Antibody Fv variants against a gammaproteobacterial carrier domain-containing protein

The target is a carrier domain-containing protein from Gammaproteobacteria: MNEGQVIELVKEVLVSDLDEITLETELNEDNWDSLAVVTFIALVNEKYDVVFPADKAIMAETVKDLLI

The starting Fv, with heavy (HC) and light (LC) chains each numbered sequentially: VH: QVQLKQSDAELVKPGASVKISCKASGYTFTRFIIHWVKQKPEQGLDWIGYIIPLVGLTKYNEKFKDKVTLTADKSSSTASMHLNSLTSEDSAVYFCKRDLRGSDYWGQGTTLTVSS VL: DILMTQSHKFMSTSVGDRVSITCKASQDVEKYLAWYQQKPGRSPKVLIYSATKRYTGVPDRFTGSGSGTDFTLTISNVQSEDLTDYFCQQLGVSPYTFGVGTKLELK

Folding the sequences together gives this model.
Amino acid sequence: MNEGQVIELVKEVLVSDLDEITLETELNEDNWDSLAVVTFIALVNEKYDVVFPADKAIMAETVKDLLI
Amino acid sequence: QVQLKQSDAELVKPGASVKISCKASGYTFTRFIIHWVKQKPEQGLDWIGYIIPLVGLTKYNEKFKDKVTLTADKSSSTASMHLNSLTSEDSAVYFCKRDLRGSDYWGQGTTLTVSS
Amino acid sequence: DILMTQSHKFMSTSVGDRVSITCKASQDVEKYLAWYQQKPGRSPKVLIYSATKRYTGVPDRFTGSGSGTDFTLTISNVQSEDLTDYFCQQLGVSPYTFGVGTKLELK
Repeated sequence: MNEGQVIELVKEVLVSDLDEITLETELNEDNWDSLAVVTFIALVNEKYDVVFPADKAIMAETVKDLLI
Repeated sequence: QVQLKQSDAELVKPGASVKISCKASGYTFTRFIIHWVKQKPEQGLDWIGYIIPLVGLTKYNEKFKDKVTLTADKSSSTASMHLNSLTSEDSAVYFCKRDLRGSDYWGQGTTLTVSS
Repeated sequence: DILMTQSHKFMSTSVGDRVSITCKASQDVEKYLAWYQQKPGRSPKVLIYSATKRYTGVPDRFTGSGSGTDFTLTISNVQSEDLTDYFCQQLGVSPYTFGVGTKLELK
């Protein structure tokens, strides 16, 4: 996945709560809970036929951390 | 207020099994991951693994994979750690922690003493 | 497993001083490092996450710096309540390993 693809997936997961999503956007306990993590993994699989590593999604602190 | 309340200290014999519980309150239990940490006085801290209560998904530190089983009960908002085949090396304080990313919600710790 | 080395198990200081506690990772962990404080008989408390970010409510005398393999927790204007144990933990690669800790003592 490239930067644009990851940003679009994160926008889908976070559901219009943010005006702009960038690679520096913080993923924290307020916006990146267990449902967000599971939803992101499911979307990656649905759109790109890839099994995203769960621990990478869980431990991500910024959107950039989802670029693997 | 977010609280993680752990079960009481345990004194057990070698070869036995034990369950350490971590009851969550003050938040929606299924929203956050529970990590487990082992602390021995002179050896510091070891990360044991996590469980995602929403879906029951676990990950273990390979060091603990054959020793520990993590479970979560959504109906009681309780995460549990099961330790089997206890030896003196398992004597430690065990903590549960909600999330590991810049989060500060810890259980009070459960002291396990394995003694013949 | 990534080895986290805190080279000083004990450090002596005085109230009002500035002290720096170091942590070295055996492999590059980027910014994914946390610092914890722990008082005897209590659970750890997060001070710093992402190497440099102060957790909510942590006094600004605690400062985290570094990235990659070399990390520092600096305590300016040391208070008596700061004379306790400090641990680093890397969060970049599972298993998420800890340093063995540094005890900060009076004198």

All structures and outcomes here are computed predictions, plausible but unverified by experiment.

1. The first variant combined R to F at HC position 31 (CDR-H1), D to E at HC 99 (CDR-H3) and L to N at LC 91 (CDR-L3). HC R31 had salt-bridged target D33, HC D99 lay near target E29, and LC L91 touched target M59. Predicted binding was reduced, so the starting design remained the baseline. The pose shifted, with HC F31 against target L35 and LC N91 hydrogen-bonding target D55. HC E99 also approached D55, so a lost salt bridge and continued repulsion may both have contributed.

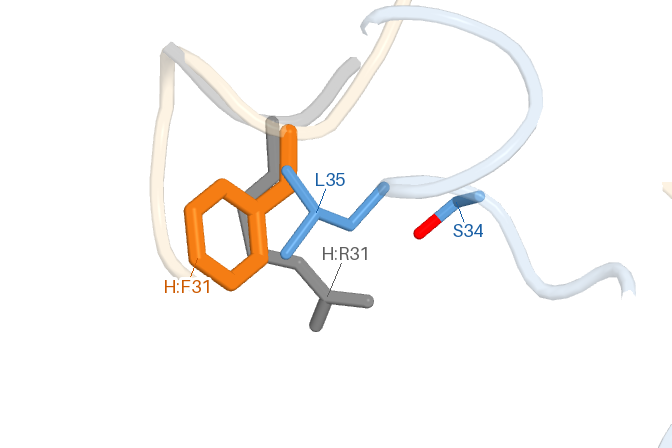
HC R to F at position 31 by target S34 and L35, with the old binder overlaid on the new pose (old side chain gray, new orange, target blue). Only one of the repeated predictions is pictured each time, with dashes for its possible hydrogen bonds; the text follows the consensus of the predictions, so the two can differ.

2. K to H at HC position 59 (CDR-H2) came with S to Y at LC 50 (CDR-L2). The lysine had paired with target D55, and the serine had hydrogen-bonded target E61. Together they were predicted to weaken binding greatly. HC H59 found no stable partner, while LC Y50 lay against target M59 and E61 in a shifted pose. Histidine, shorter and mostly neutral, probably could not replace lysine, though the bulky tyrosine may also have displaced the Fv.

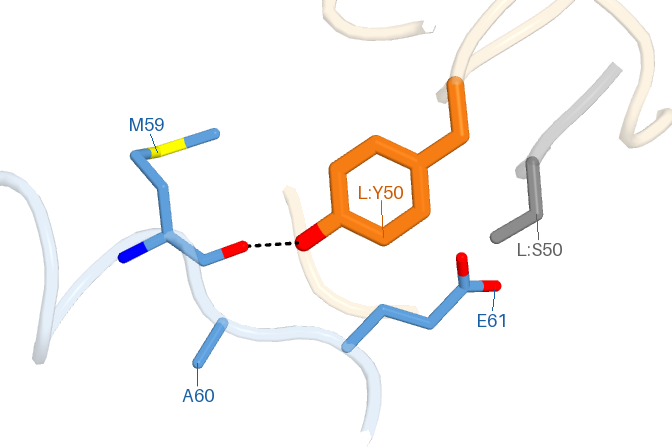
LC S to Y at position 50, with target M59, A60 and E61.

3. Two tyrosines were edited: Y to R at HC position 105 (CDR-H3) and Y to T at LC 32 (CDR-L1). The first had grazed target E29; the second had covered target E61 and D65, hydrogen-bonding the latter. Predicted binding was sharply reduced. Neither replacement kept a lasting contact, and the LC ring looked the likelier loss because it had done more.

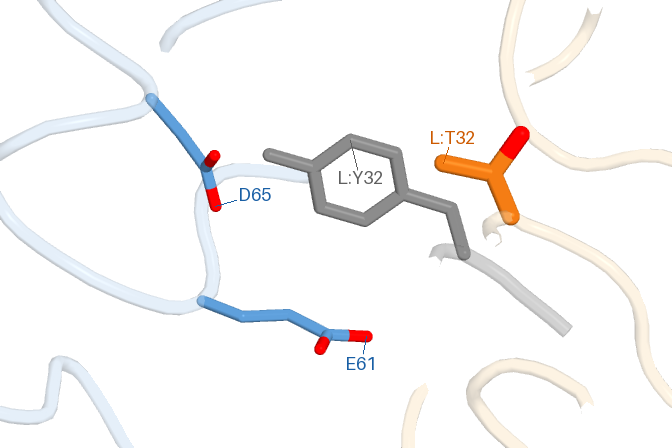
LC Y to T at position 32, with target E61 and D65.

4. The single edit L to M at HC position 100 (CDR-H3) replaced a leucine resting on target M59. Predicted binding was essentially unchanged, and the baseline stayed. Methionine, similarly sized and nonpolar, kept that contact. Elsewhere LC K31 gained a salt bridge to target D65, while HC Y50 left target D55.

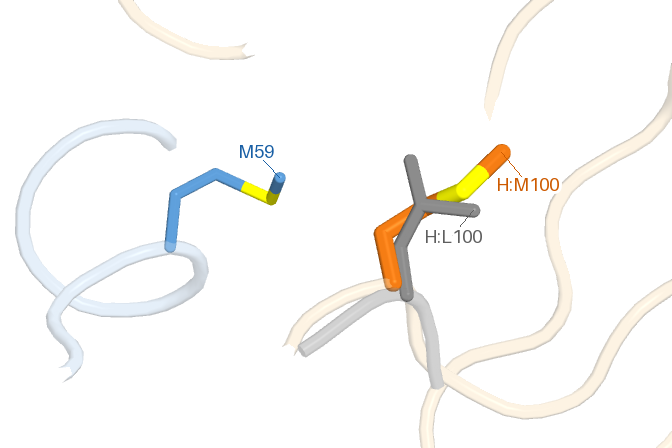
HC L to M at position 100, with target M59.

5. L to M at HC position 100, beside target M59, was next paired with Y to F at LC 32, removing the hydroxyl that had bonded target D65. Predicted binding improved, and this variant became the baseline. LC F32 still covered target E61 and D65, while LC K31 and K53 salt-bridged target D65 and E26, respectively. Since methionine alone had been neutral, phenylalanine probably made the difference, at least in this pairing. The ring apparently mattered more than its hydroxyl.

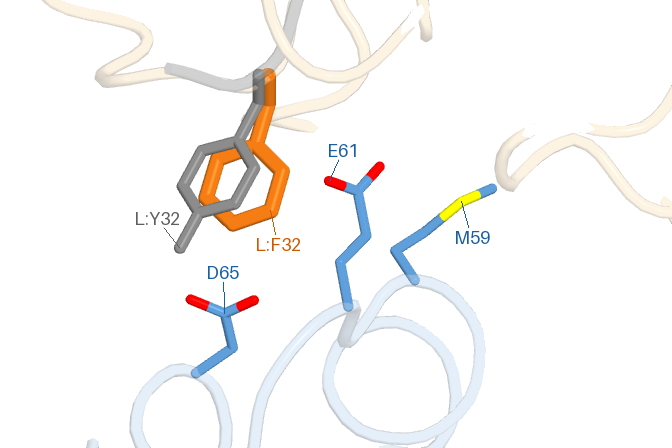
LC Y to F at position 32, with target M59, E61 and D65.

6. This variant carried Y to G at HC position 50 (CDR-H2) and S to T at LC 94 (CDR-L3). The tyrosine had lain across target D55 and I58; the serine had only brushed D55. The pair was predicted to weaken binding severely. LC T94 hydrogen-bonded D55, but HC G50 offered no contact and HC K59 lost its salt bridge. Removing the ring probably cost both packing and support for that lysine.

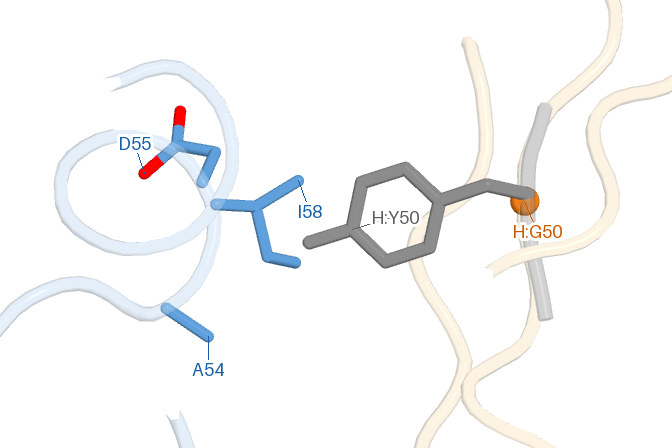
HC Y to G at position 50, with target A54, D55 and I58.

7. R to P at HC position 101 (CDR-H3) removed an arginine that had hydrogen-bonded the backbone of target W32, I58 and A60. Predicted binding was greatly reduced. Proline scarcely reached target E61, and HC M100 came off target M59. In this loop, nothing seemed to compensate for the arginine's anchoring.

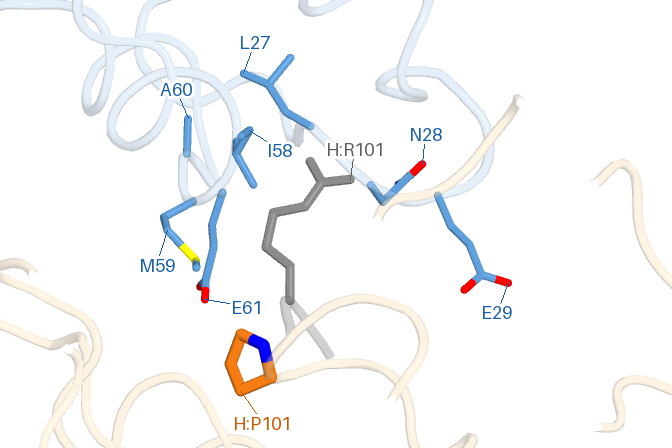
HC R to P at position 101, with target L27 to E29 and I58 to E61.

8. I to S at HC position 33 (CDR-H1) shortened a side chain that had packed against target I58. The edit was predicted to strengthen binding and joined the baseline. Serine made only glancing contact with target S34 and I58, and LC L91 regained target M59. Relief of crowding is possible, but the contacts did not clearly explain the gain.

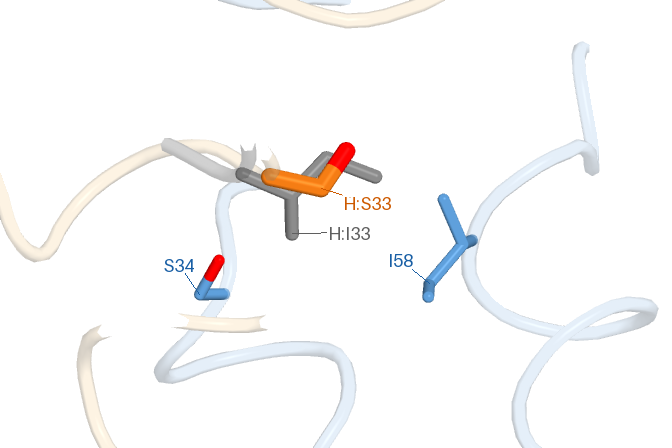
HC I to S at position 33, with target S34 and I58.

9. L to Y at HC position 54 (CDR-H2) enlarged a residue seated on target S34 and L35. Predicted binding was reduced. Tyrosine kept L35 and reached target V38 but gave up S34, suggesting that the compact leucine fitted this helix better.

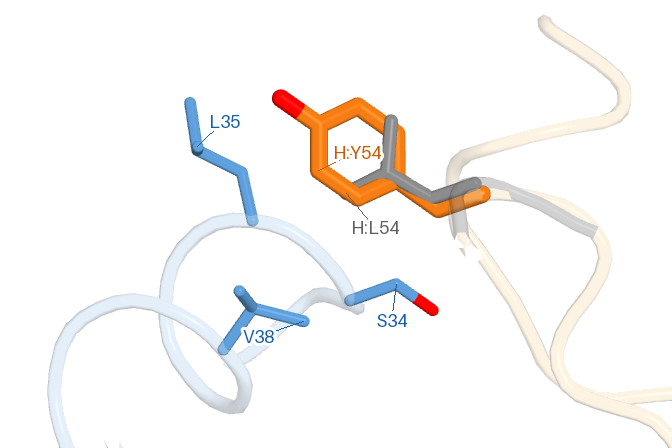
HC L to Y at position 54, with target S34, L35 and V38.

10. D to F at HC position 99 replaced an aspartate at the fringe of target I58. A large reduction in predicted binding followed. The ring packed against target I58 and M59, but HC M100 moved over to target N28 and E29, and HC R101 lost its backbone bonds to target W32 and I58. Phenylalanine apparently gained its place at the arginine's expense.

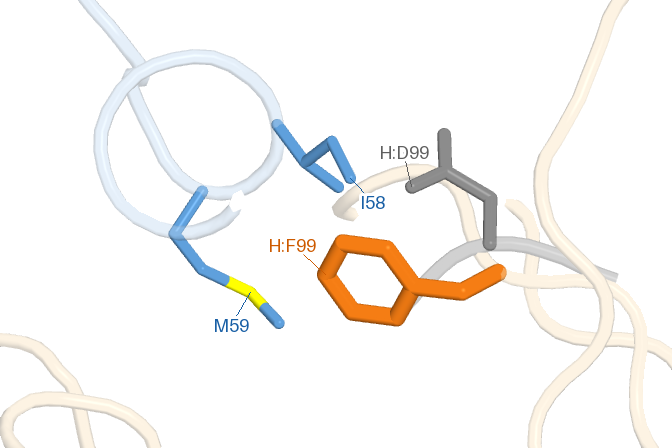
HC D to F at position 99, with target I58 and M59.

11. R to L at HC position 101 was combined with G to Q at LC 92 (CDR-L3). The arginine had bonded the target backbone, and the glycine's main chain had bonded target K56. These edits were predicted to weaken binding. LC Q92 preserved its bond, whereas HC L101 touched target M59 and E61 without hydrogen bonding, the likelier cause of the loss.

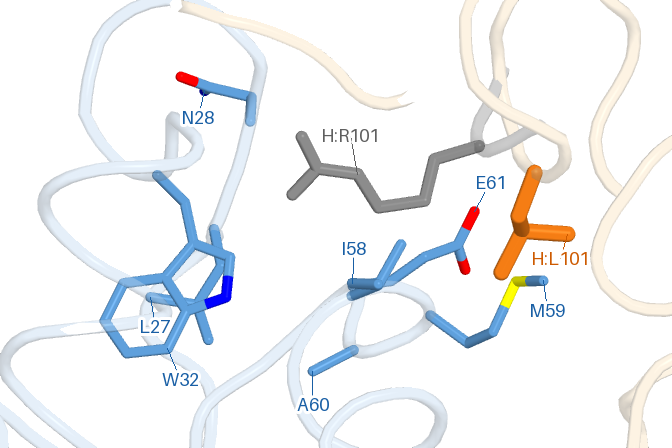
HC R to L at position 101, with target L27, N28, W32 and I58 to E61.

12. Three HC edits came together: R to K at position 31, K to Y at 59 and R to F at 101. The old residues had supplied, respectively, salt bridges to target D33 and D55 and hydrogen bonds to the target backbone. Predicted binding was much reduced. All those interactions disappeared, even though HC K31 retained a positive charge. New LC salt bridges to target E61 evidently fell short, and no single edit could be blamed.

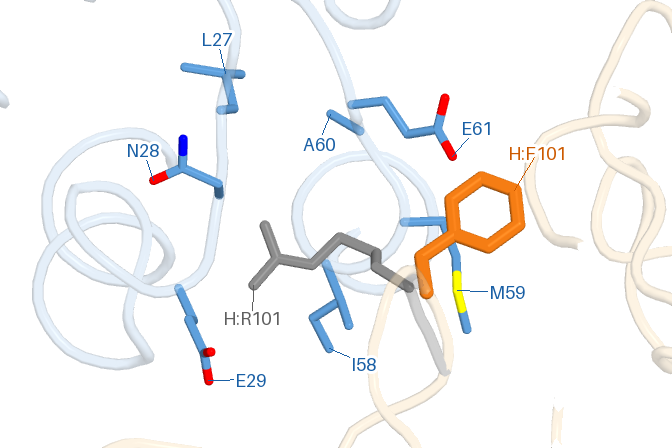
HC R to F at position 101, with target L27 to E29 and I58 to E61.

13. In CDR-H3, D to F at HC position 99 and R to P at 101 were combined with D to E at 104. HC D99 had skimmed target I58, HC R101 had gripped the target backbone, and HC D104 had no regular partner. Predicted binding improved, and all three edits entered the baseline. HC F99 covered target I58 and M59, HC P101 met target M59 and E61, and HC M100 settled against target N28, E29 and W32. Phenylalanine and proline had each been harmful alone, so they probably complemented one another, with methionine occupying space the arginine vacated. HC E104 stayed clear of the target, though an indirect role could not be excluded.

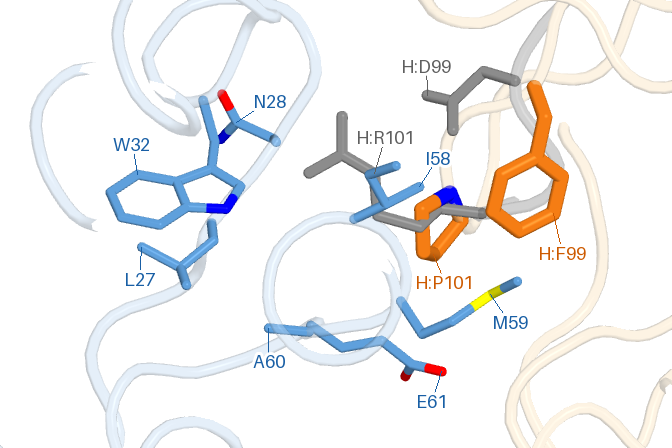
HC R to P at position 101 and D to F at 99, with target L27, N28, W32 and I58 to E61.

14. K to I at HC position 59 and R to Q at HC 98 (CDR-H3) neutralized the partners of target D55 and E29, respectively. The variant was predicted to weaken binding. Isoleucine hardly reached D55 and glutamine made no persistent contact, consistent with this acidic surface favoring positive partners, although the two losses were not separated.

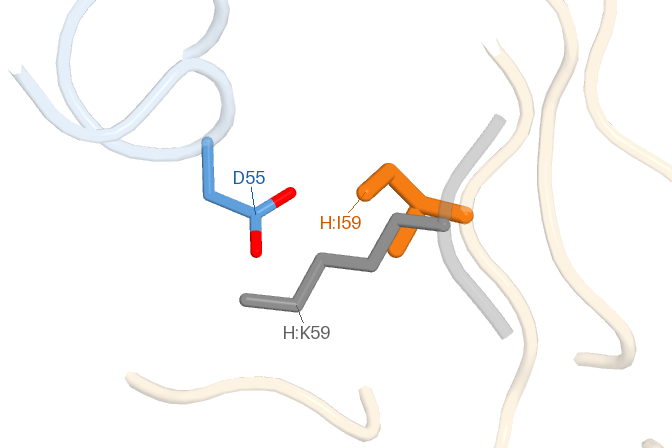
HC K to I at position 59, with target D55.

15. This variant had Y to P at HC position 50, M to R at HC 100 and S to Y at LC 50. The tyrosine had touched target D55 and I58, the methionine target N28, E29 and W32, and the serine target E61. Predicted binding was substantially reduced. HC P50 kept only I58, HC R100 lost W32 while bonding the backbone of target L27, and LC Y50 traded its E61 hydrogen bond for one to the target M59 backbone. The new bonds probably could not repay the lost packing.

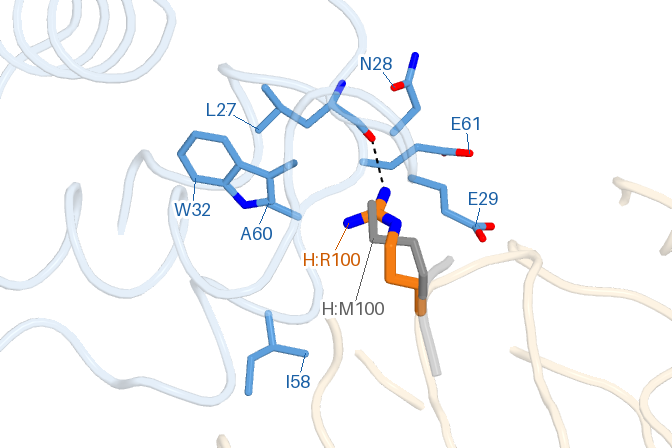
HC M to R at position 100, with target L27 to E29, W32, I58, A60 and E61.

16. Y to W at HC position 50 accompanied P to I at HC 101 and S to T at LC 50. The old residues had contacted target D55 and I58, M59 and E61, and E61, respectively. Predicted binding was about the same, and the baseline was retained. HC W50 spanned target A54, D55 and I58, HC I101 kept only E61, and LC T50 preserved the hydrogen bond. Similar chemistry likely made the set tolerable, though gains and losses may have canceled.

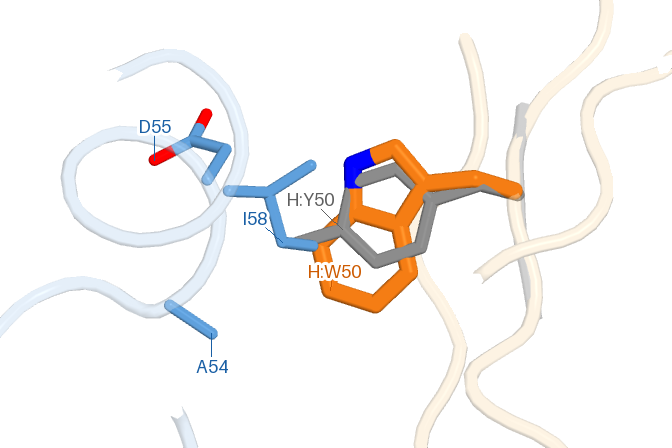
HC Y to W at position 50, with target A54, D55 and I58.

Variant 13 was the best overall, with a confidently modelled interface and greatly improved predicted binding over the start. It carried HC S33, F99, M100, P101 and E104, and LC F32: VH: QVQLKQSDAELVKPGASVKISCKASGYTFTRFSIHWVKQKPEQGLDWIGYIIPLVGLTKYNEKFKDKVTLTADKSSSTASMHLNSLTSEDSAVYFCKRFMPGSEYWGQGTTLTVSS VL: DILMTQSHKFMSTSVGDRVSITCKASQDVEKFLAWYQQKPGRSPKVLIYSATKRYTGVPDRFTGSGSGTDFTLTISNVQSEDLTDYFCQQLGVSPYTFGVGTKLELK

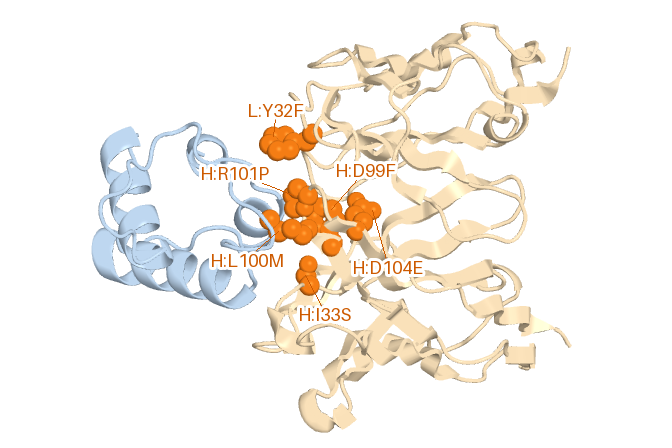
The final complex, with the target pale blue, the binder pale orange and side chains differing from the start as orange spheres.

The predictions favored nonpolar packing on target I58 and M59, surrounded by partners for the target's acidic residues. The center was best served by an aromatic ring at HC 50, a small residue at HC 33, and HC F99, M100 and P101 as a set. Around it, the favored design kept HC R31, K59 and R98 opposite target D33, D55 and E29, and LC K31 and K53 opposite target D65 and E61. It also had phenylalanine at LC 32, a small hydroxyl-bearing residue at LC 50, and leucine at HC 54 against target L35.

The predictions disfavored variants that stripped the rings from HC 50 or LC 32, put tyrosine at HC 54 or LC 50, or broke the HC salt bridges, though most such edits were tested only in combination. They also argued against changing HC 99 or 101 alone: with aspartate at 99, arginine was preferred at 101, and with phenylalanine at 99, a compact nonpolar residue was.